# Variants of a nanobody against a Marinobacter STAS domain protein

The target is a STAS domain-containing protein from Marinobacter.

Target sequence: MSTEVPRAQLEAGVLSVFGAIDAHNVAPVRAEGERLVMAASGNLVVDLGGLSSAHSVILSMLLCWSRLAEKQGVSLSFTEAPDRLVSLAALSNLANWLQSRP

Starting nanobody sequence: QVQLVESGGGLVQAGGSLRLSCAASGFTSDPVYQGWYRQAPGKQRELVAAIDRGGRPKYADFVEGRFTISRGNAKNTVYLQMNSLSVEDTAVYYCATIARDERGFLELYWGQGTQVTVSS

Predicted complex (target, then binder):
Amino acid sequence: MSTEVPRAQLEAGVLSVFGAIDAHNVAPVRAEGERLVMAASGNLVVDLGGLSSAHSVILSMLLCWSRLAEKQGVSLSFTEAPDRLVSLAALSNLANWLQSRP
Amino acid sequence: QVQLVESGGGLVQAGGSLRLSCAASGFTSDPVYQGWYRQAPGKQRELVAAIDRGGRPKYADFVEGRFTISRGNAKNTVYLQMNSLSVEDTAVYYCATIARDERGFLELYWGQGTQVTVSS
């Protein structure tokens, strides 16, 4: 397909996030990820390599997923975060949140 | 093993200047982000200045043009030039580096810190 709708999907313990996410389209993606985290039975790797934008709403979304997972005793680790998102997280004092360490 | 070593701290009178250095070794990939943070007694650690892979600097609002972050020609050295210091700048200053491992996971490293004390 020539057009990619922002989305989250879970397969084999990997929660993958795709698309150019901004304030206009973040809510359904956040909700989808919340459902996937709630359904998880074990720790998840969140693959951010499919993101094509870097916005603070993405960080807020990831924080929401992490807080939900924490309440369930599920660990999220993040991989493939684009450089611009890493820099934004660090500037927002959230770099520890994206670190892969337990 | 990655190491970050800060230097250049000390005691300085208000209005004075200091230059902090952060020497990094042991990285297996180019850093995505390098930054200076500070922590005063009883306060949370806060960003002071950062420089991204492309060399673009960012500063906390309280810096107000007084500090300059830069990267040395030695590649793994980051500097913080601090001018017009005031008592409010007294803190332990830490350098931080974010790099990726070969699986794409982020690794955040901190130095041990260097004390800056500004006397009135």

Every structure and every verdict on binding here comes from computation, not from experimental measurement.

## 1. Phenylalanine in place of Ser29

The starting nanobody is the first reference, the design a variant has to beat. Its Ser29, in CDR1, has no lasting contact with the target.

Carrying phenylalanine here, the binder is predicted to bind much less readily, and the reference stands. The complex cannot be modelled reliably, so contacts do not explain the loss. In this sequence, the bulky ring may disturb the shape of CDR1.

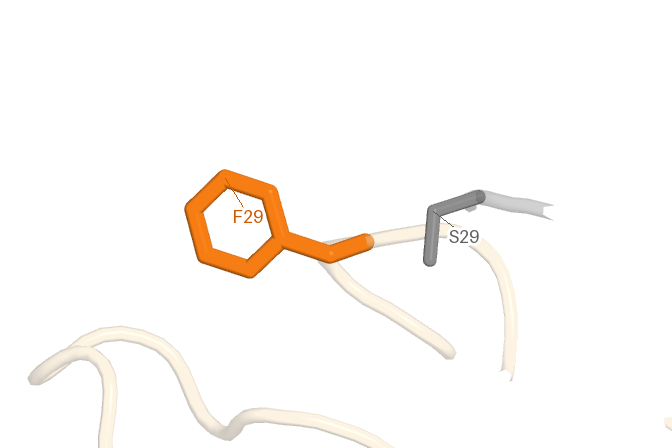
Phenylalanine (orange) in place of binder Ser29 (gray), with target residues, blue in close-ups, too distant to be drawn. Only one of the repeated predictions is pictured each time, with dashes for its possible hydrogen bonds; only those that persist from model to model count as bonds in the text.

## 2. Asparagine in place of Val32

The binder's Val32, also in CDR1, rests against the target's helical residues Asp83 and Val86.

With asparagine, predicted binding weakens sharply, so valine stays. The variant finds no dependable position on the target. A polar amide is probably a poor partner for target Val86, whose hydrocarbon side chain cannot repay the cost of shedding water.

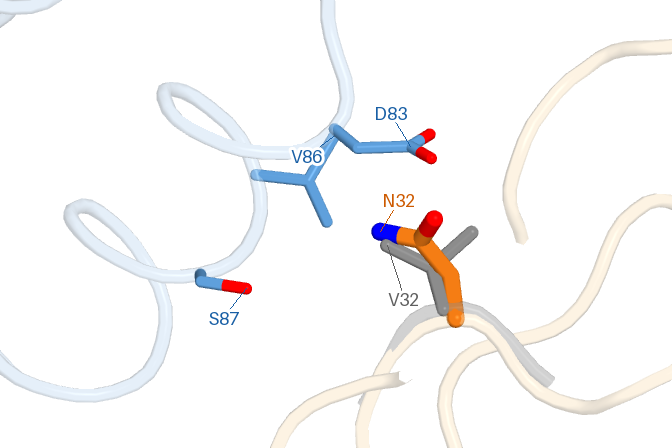
Asparagine in place of binder Val32, laid onto the reference pose beside target Asp83, Val86 and Ser87.

## 3. Leucine in place of Phe105

In CDR3, the binder's Phe105 lies against the target's strand residues Val45, Ser77, Phe78 and Thr79, and also meets its Ser100.

In this binder, leucine greatly reduces computed binding and is rejected. No trustworthy arrangement of the complex emerges. Leucine is still hydrophobic, which suggests that this patch also needs the reach and flat face of a ring.

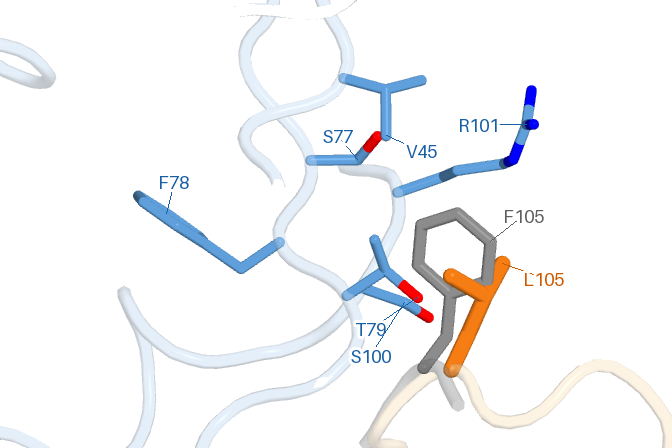
Leucine in place of binder Phe105, with target Val45, Ser77, Phe78, Thr79, Ser100 and Arg101.

## 4. Histidine in place of Gly104

The binder's Gly104, in CDR3, hydrogen-bonds through its backbone to target Thr79 and to the backbone of target Glu80.

Against the target, the histidine variant is predicted to perform worse than the reference, and glycine is kept. The new contacts are uncertain. Having no side chain, glycine may permit a bend or a close backbone approach that histidine hinders.

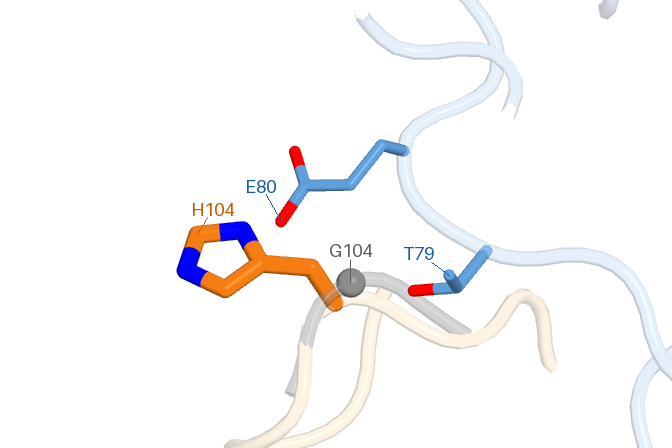
Histidine in place of binder Gly104, with target Thr79 and Glu80.

## 5. Asparagine in place of Arg53

From CDR2, the binder's Arg53 forms a salt bridge with target Asp83.

Given asparagine here, the binder is expected to bind far less readily, so arginine remains. The variant cannot be placed with confidence. Asparagine is short and neutral, making the loss of the charge pair a likely cause.

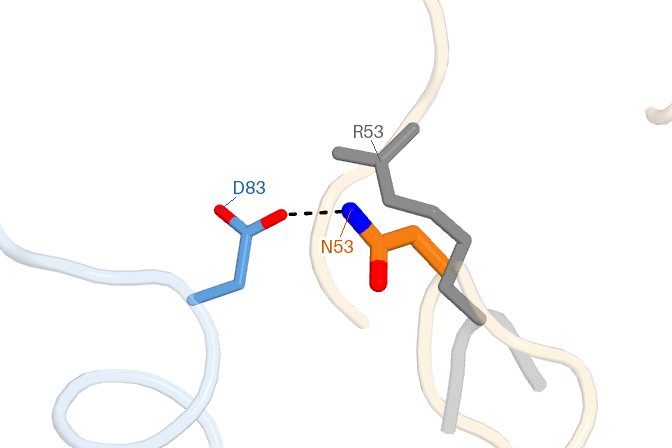
Asparagine in place of binder Arg53, with target Asp83.

## 6. Threonine in place of Glu102

The binder's Glu102 sits in CDR3 without touching the target consistently.

With threonine, predicted binding improves, and this variant becomes the reference. Threonine makes no lasting contact either, so direct interactions do not explain the gain. Removing a negative charge might ease the loop's approach to target Glu80 and Asp83, or threonine might favor a useful loop shape.

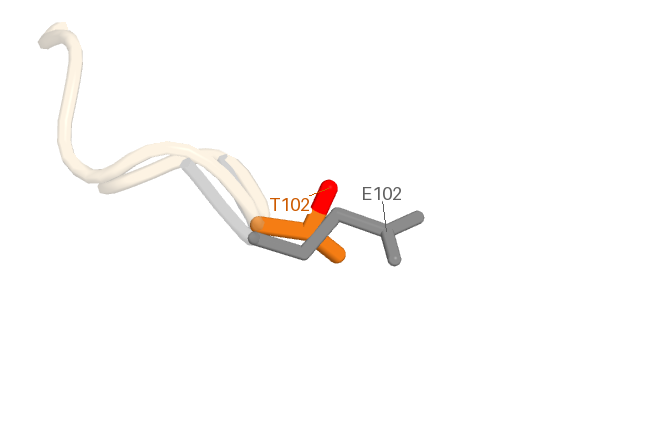
Threonine in place of binder Glu102, with no target residue near enough to draw.

## 7. Tyrosine in place of Leu106

The binder's Leu106, in CDR3, nestles against the target's helical residues Val86, Leu98 and Gln99.

In this binder, tyrosine severely reduces modelled binding, and leucine stays. How the variant would sit is unresolved. A largely nonpolar site that suits leucine may lack room for a longer, rigid side chain with a hydroxyl tip.

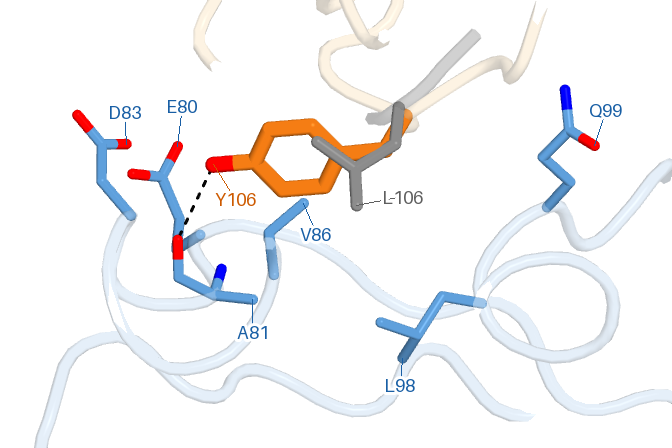
Tyrosine in place of binder Leu106, with target Glu80, Ala81, Asp83, Val86, Leu98 and Gln99.

## 8. Tyrosine in place of Lys58

In CDR2, the binder's Lys58 leans on Leu91 of a target helix.

Against the target, the tyrosine variant is predicted to outperform the reference and takes over that role, carrying Thr102 with it. The binder's new Tyr58 touches the same leucine. Its ring probably offers a broader nonpolar surface than lysine does, without bringing a charge alongside.

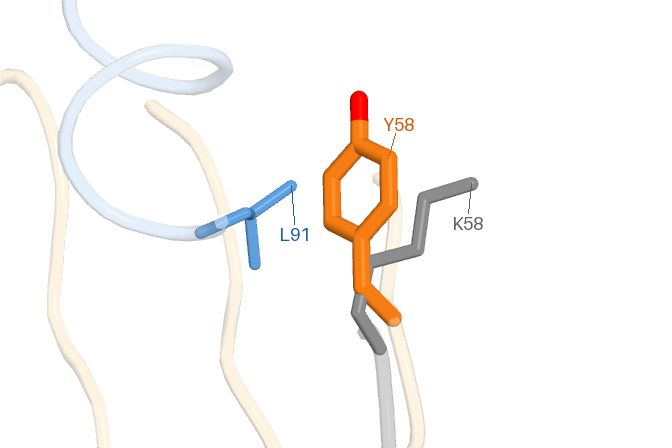
Tyrosine in place of binder Lys58, with target Leu91.

## 9. Glycine in place of Ala99

The binder's Ala99, in CDR3, has no regular partner on the target.

Bearing glycine, the binder is predicted to bind about as before, so the reference keeps alanine. Glycine likewise makes no persistent contact. The methyl group appears to matter little in this setting.

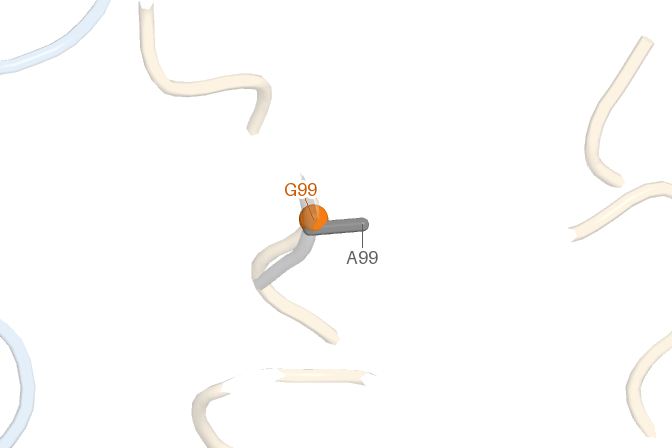
Glycine in place of binder Ala99, with no target residue within drawing range.

## 10. Phenylalanine in place of Arg100

The binder's Arg100, in CDR3, forms a salt bridge with target Asp83 and a hydrogen bond to the backbone of target Ala81.

With phenylalanine, computed binding weakens, and arginine is retained. The ring settles against target Val86, but the polar interactions disappear. Nonpolar contact seems to make up only part of what arginine supplies.

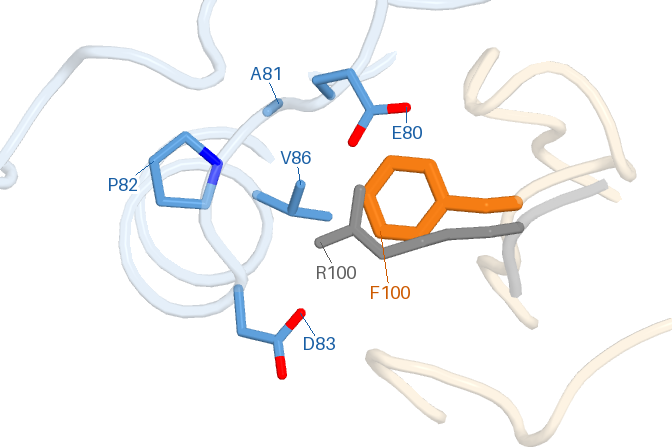
Phenylalanine in place of binder Arg100, with target Glu80, Ala81, Pro82, Asp83 and Val86.

## 11. Aspartate in place of Phe105

In the current reference, the binder's CDR3 residue Phe105 touches target Ser77, Phe78, Thr79 and Pro102.

In this binder, aspartate drastically reduces predicted binding and is discarded. Modelling yields no convincing complex. A small, charged side chain is poorly suited to covering the target's strand, and together with the leucine result this points to a need for the aromatic ring.

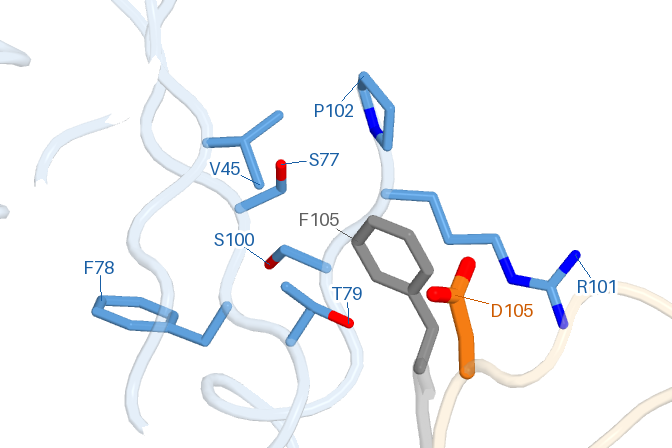
Aspartate in place of binder Phe105, laid onto the reference pose with target Val45, Ser77, Phe78, Thr79, Ser100, Arg101 and Pro102.

## 12. Aspartate in place of Tyr33

The binder's Tyr33, in CDR1, lies along the target's helical residues Ser87, Ala90 and Leu91.

Against the target, the aspartate variant is expected to fare far worse than the reference, which is unchanged. Its orientation remains uncertain. Burying a carboxylate against this mostly nonpolar helix face is probably costly.

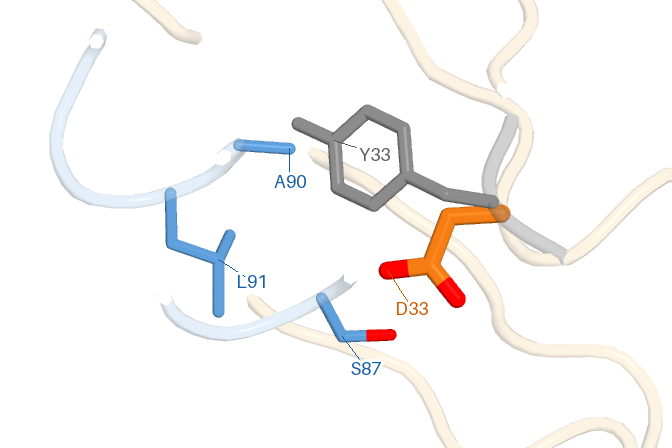
Aspartate in place of binder Tyr33, laid onto the reference pose with target Ser87, Ala90 and Leu91.

## 13. Glutamate in place of Leu108

Near the end of CDR3, the binder's Leu108 only grazes target Ala95, Asn96 and Gln99.

Carrying glutamate, the binder is predicted to bind less readily, so leucine stays. Glutamate presses against target Gln99 and hydrogen-bonds to it through both backbone and side chain, while binder Phe105 gains contact with target Ser100. However, binder Asp101 and Glu107 lose their salt bridges to target Arg101. These losses elsewhere may outweigh the local gains.

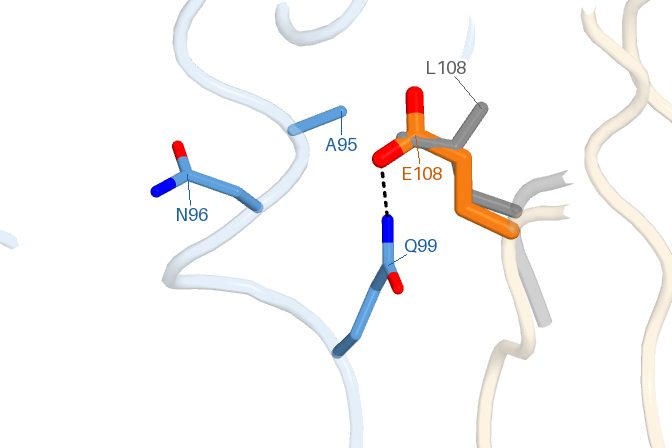
Glutamate in place of binder Leu108, with target Ala95, Asn96 and Gln99.

## 14. Alanine in place of Arg100

This replacement returns to the binder's Arg100, which links CDR3 to target Asp83 and the backbone of target Ala81.

With alanine, modelled binding falls steeply, and the reference holds. No reliable binding geometry is found. Alanine can supply neither arginine's polar interactions nor phenylalanine's broad surface, which may explain why it fares worst of the three.

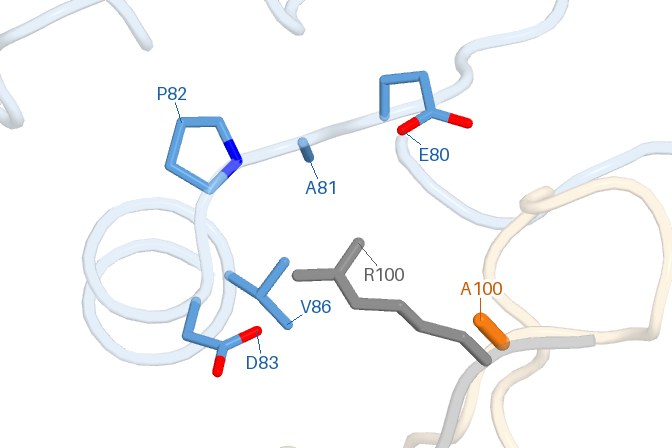
Alanine in place of binder Arg100, with target Glu80, Ala81, Pro82, Asp83 and Val86.

## 15. Lysine in place of Tyr33

The binder's Tyr33, the CDR1 neighbor of target Ser87, Ala90 and Leu91, now gives way to a positive side chain.

In this binder, lysine strongly reduces predicted binding and is not adopted. The complex is again too uncertain to show contacts. Since aspartate also fares badly, this helix face probably disfavors charge of either sign.

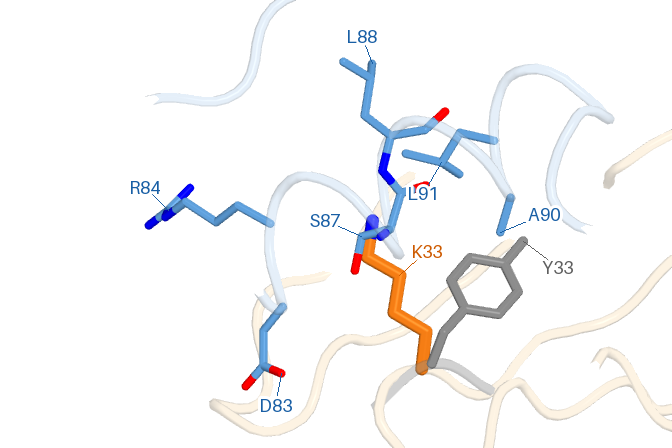
Lysine in place of binder Tyr33, laid onto the reference pose with target Asp83, Arg84, Ser87, Leu88, Ala90 and Leu91.

## 16. Phenylalanine in place of Ser29, leucine in place of Tyr33 and glycine in place of Ala99

Of these binder residues, only Tyr33 in CDR1 consistently touches the target, at Ser87, Ala90 and Leu91. The binder's Ser29 is also in CDR1, and its Ala99 is in CDR3.

Against the target, the combined variant is predicted to perform better than the reference and replaces it. Binder Leu33 touches only target Ser87, while binder Phe29 and Gly99 make no lasting contact.

Elsewhere, the binder's framework Leu47 gains a backbone hydrogen bond to target Asn93, its Tyr58 reaches target Ser87, and its Leu108 settles against target Ala95. Binder Tyr37 loses its hydrogen bond to the backbone of target Ala90, and binder Glu107 loses its salt bridge with target Arg101.

These scattered changes suggest that the nanobody seats itself a little differently, but no single replacement can take the credit. Alone, Phe29 is predicted to be very harmful in the starting binder and Gly99 is about neutral, while Leu33 is never tested separately. A replacement's effect can evidently depend on the surrounding sequence.

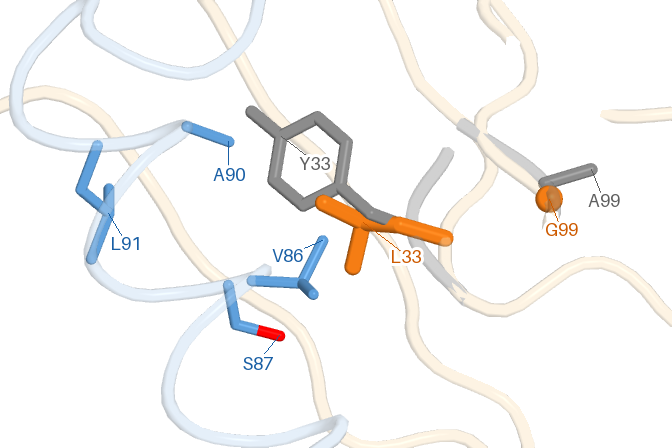
Leucine in place of binder Tyr33 and glycine in place of binder Ala99, with target Val86, Ser87, Ala90 and Leu91.

## The resulting design

Variant 16 ranks highest, with predicted binding far better than that of the starting nanobody and a confidently modelled interface. This binder carries Phe29, Leu33, Tyr58, Gly99 and Thr102.

Final sequence: QVQLVESGGGLVQAGGSLRLSCAASGFTFDPVLQGWYRQAPGKQRELVAAIDRGGRPYYADFVEGRFTISRGNAKNTVYLQMNSLSVEDTAVYYCATIGRDTRGFLELYWGQGTQVTVSS

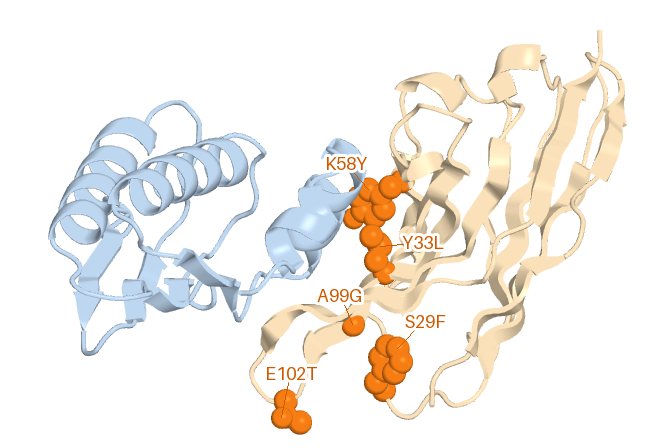
The whole final complex, with the target pale blue, the binder pale orange and side chains that differ from the start as orange spheres.

## What this target wants from a binder

The predictions favor arginines at binder positions 53 and 100, both paired with target Asp83. In CDR3, they favor glycine at 104 for backbone bonding to target Thr79 and Glu80, phenylalanine at 105 to cover the strands, and leucine at 106 against target Val86 and Leu98.

Along the target's helices, they favor uncharged, largely nonpolar binder side chains: valine at 32, tyrosine at 58, leucine at 108 and, at 33, tyrosine or the leucine of the final combination. Away from direct contact, threonine is preferred to glutamate at binder position 102.

On the binder, the predictions argue against charge at 33, 105 or 108, a polar amide at 32, extra bulk at 104 or 106, and giving up either arginine or the ring at 105. They support phenylalanine at 29 only alongside the final design's other replacements.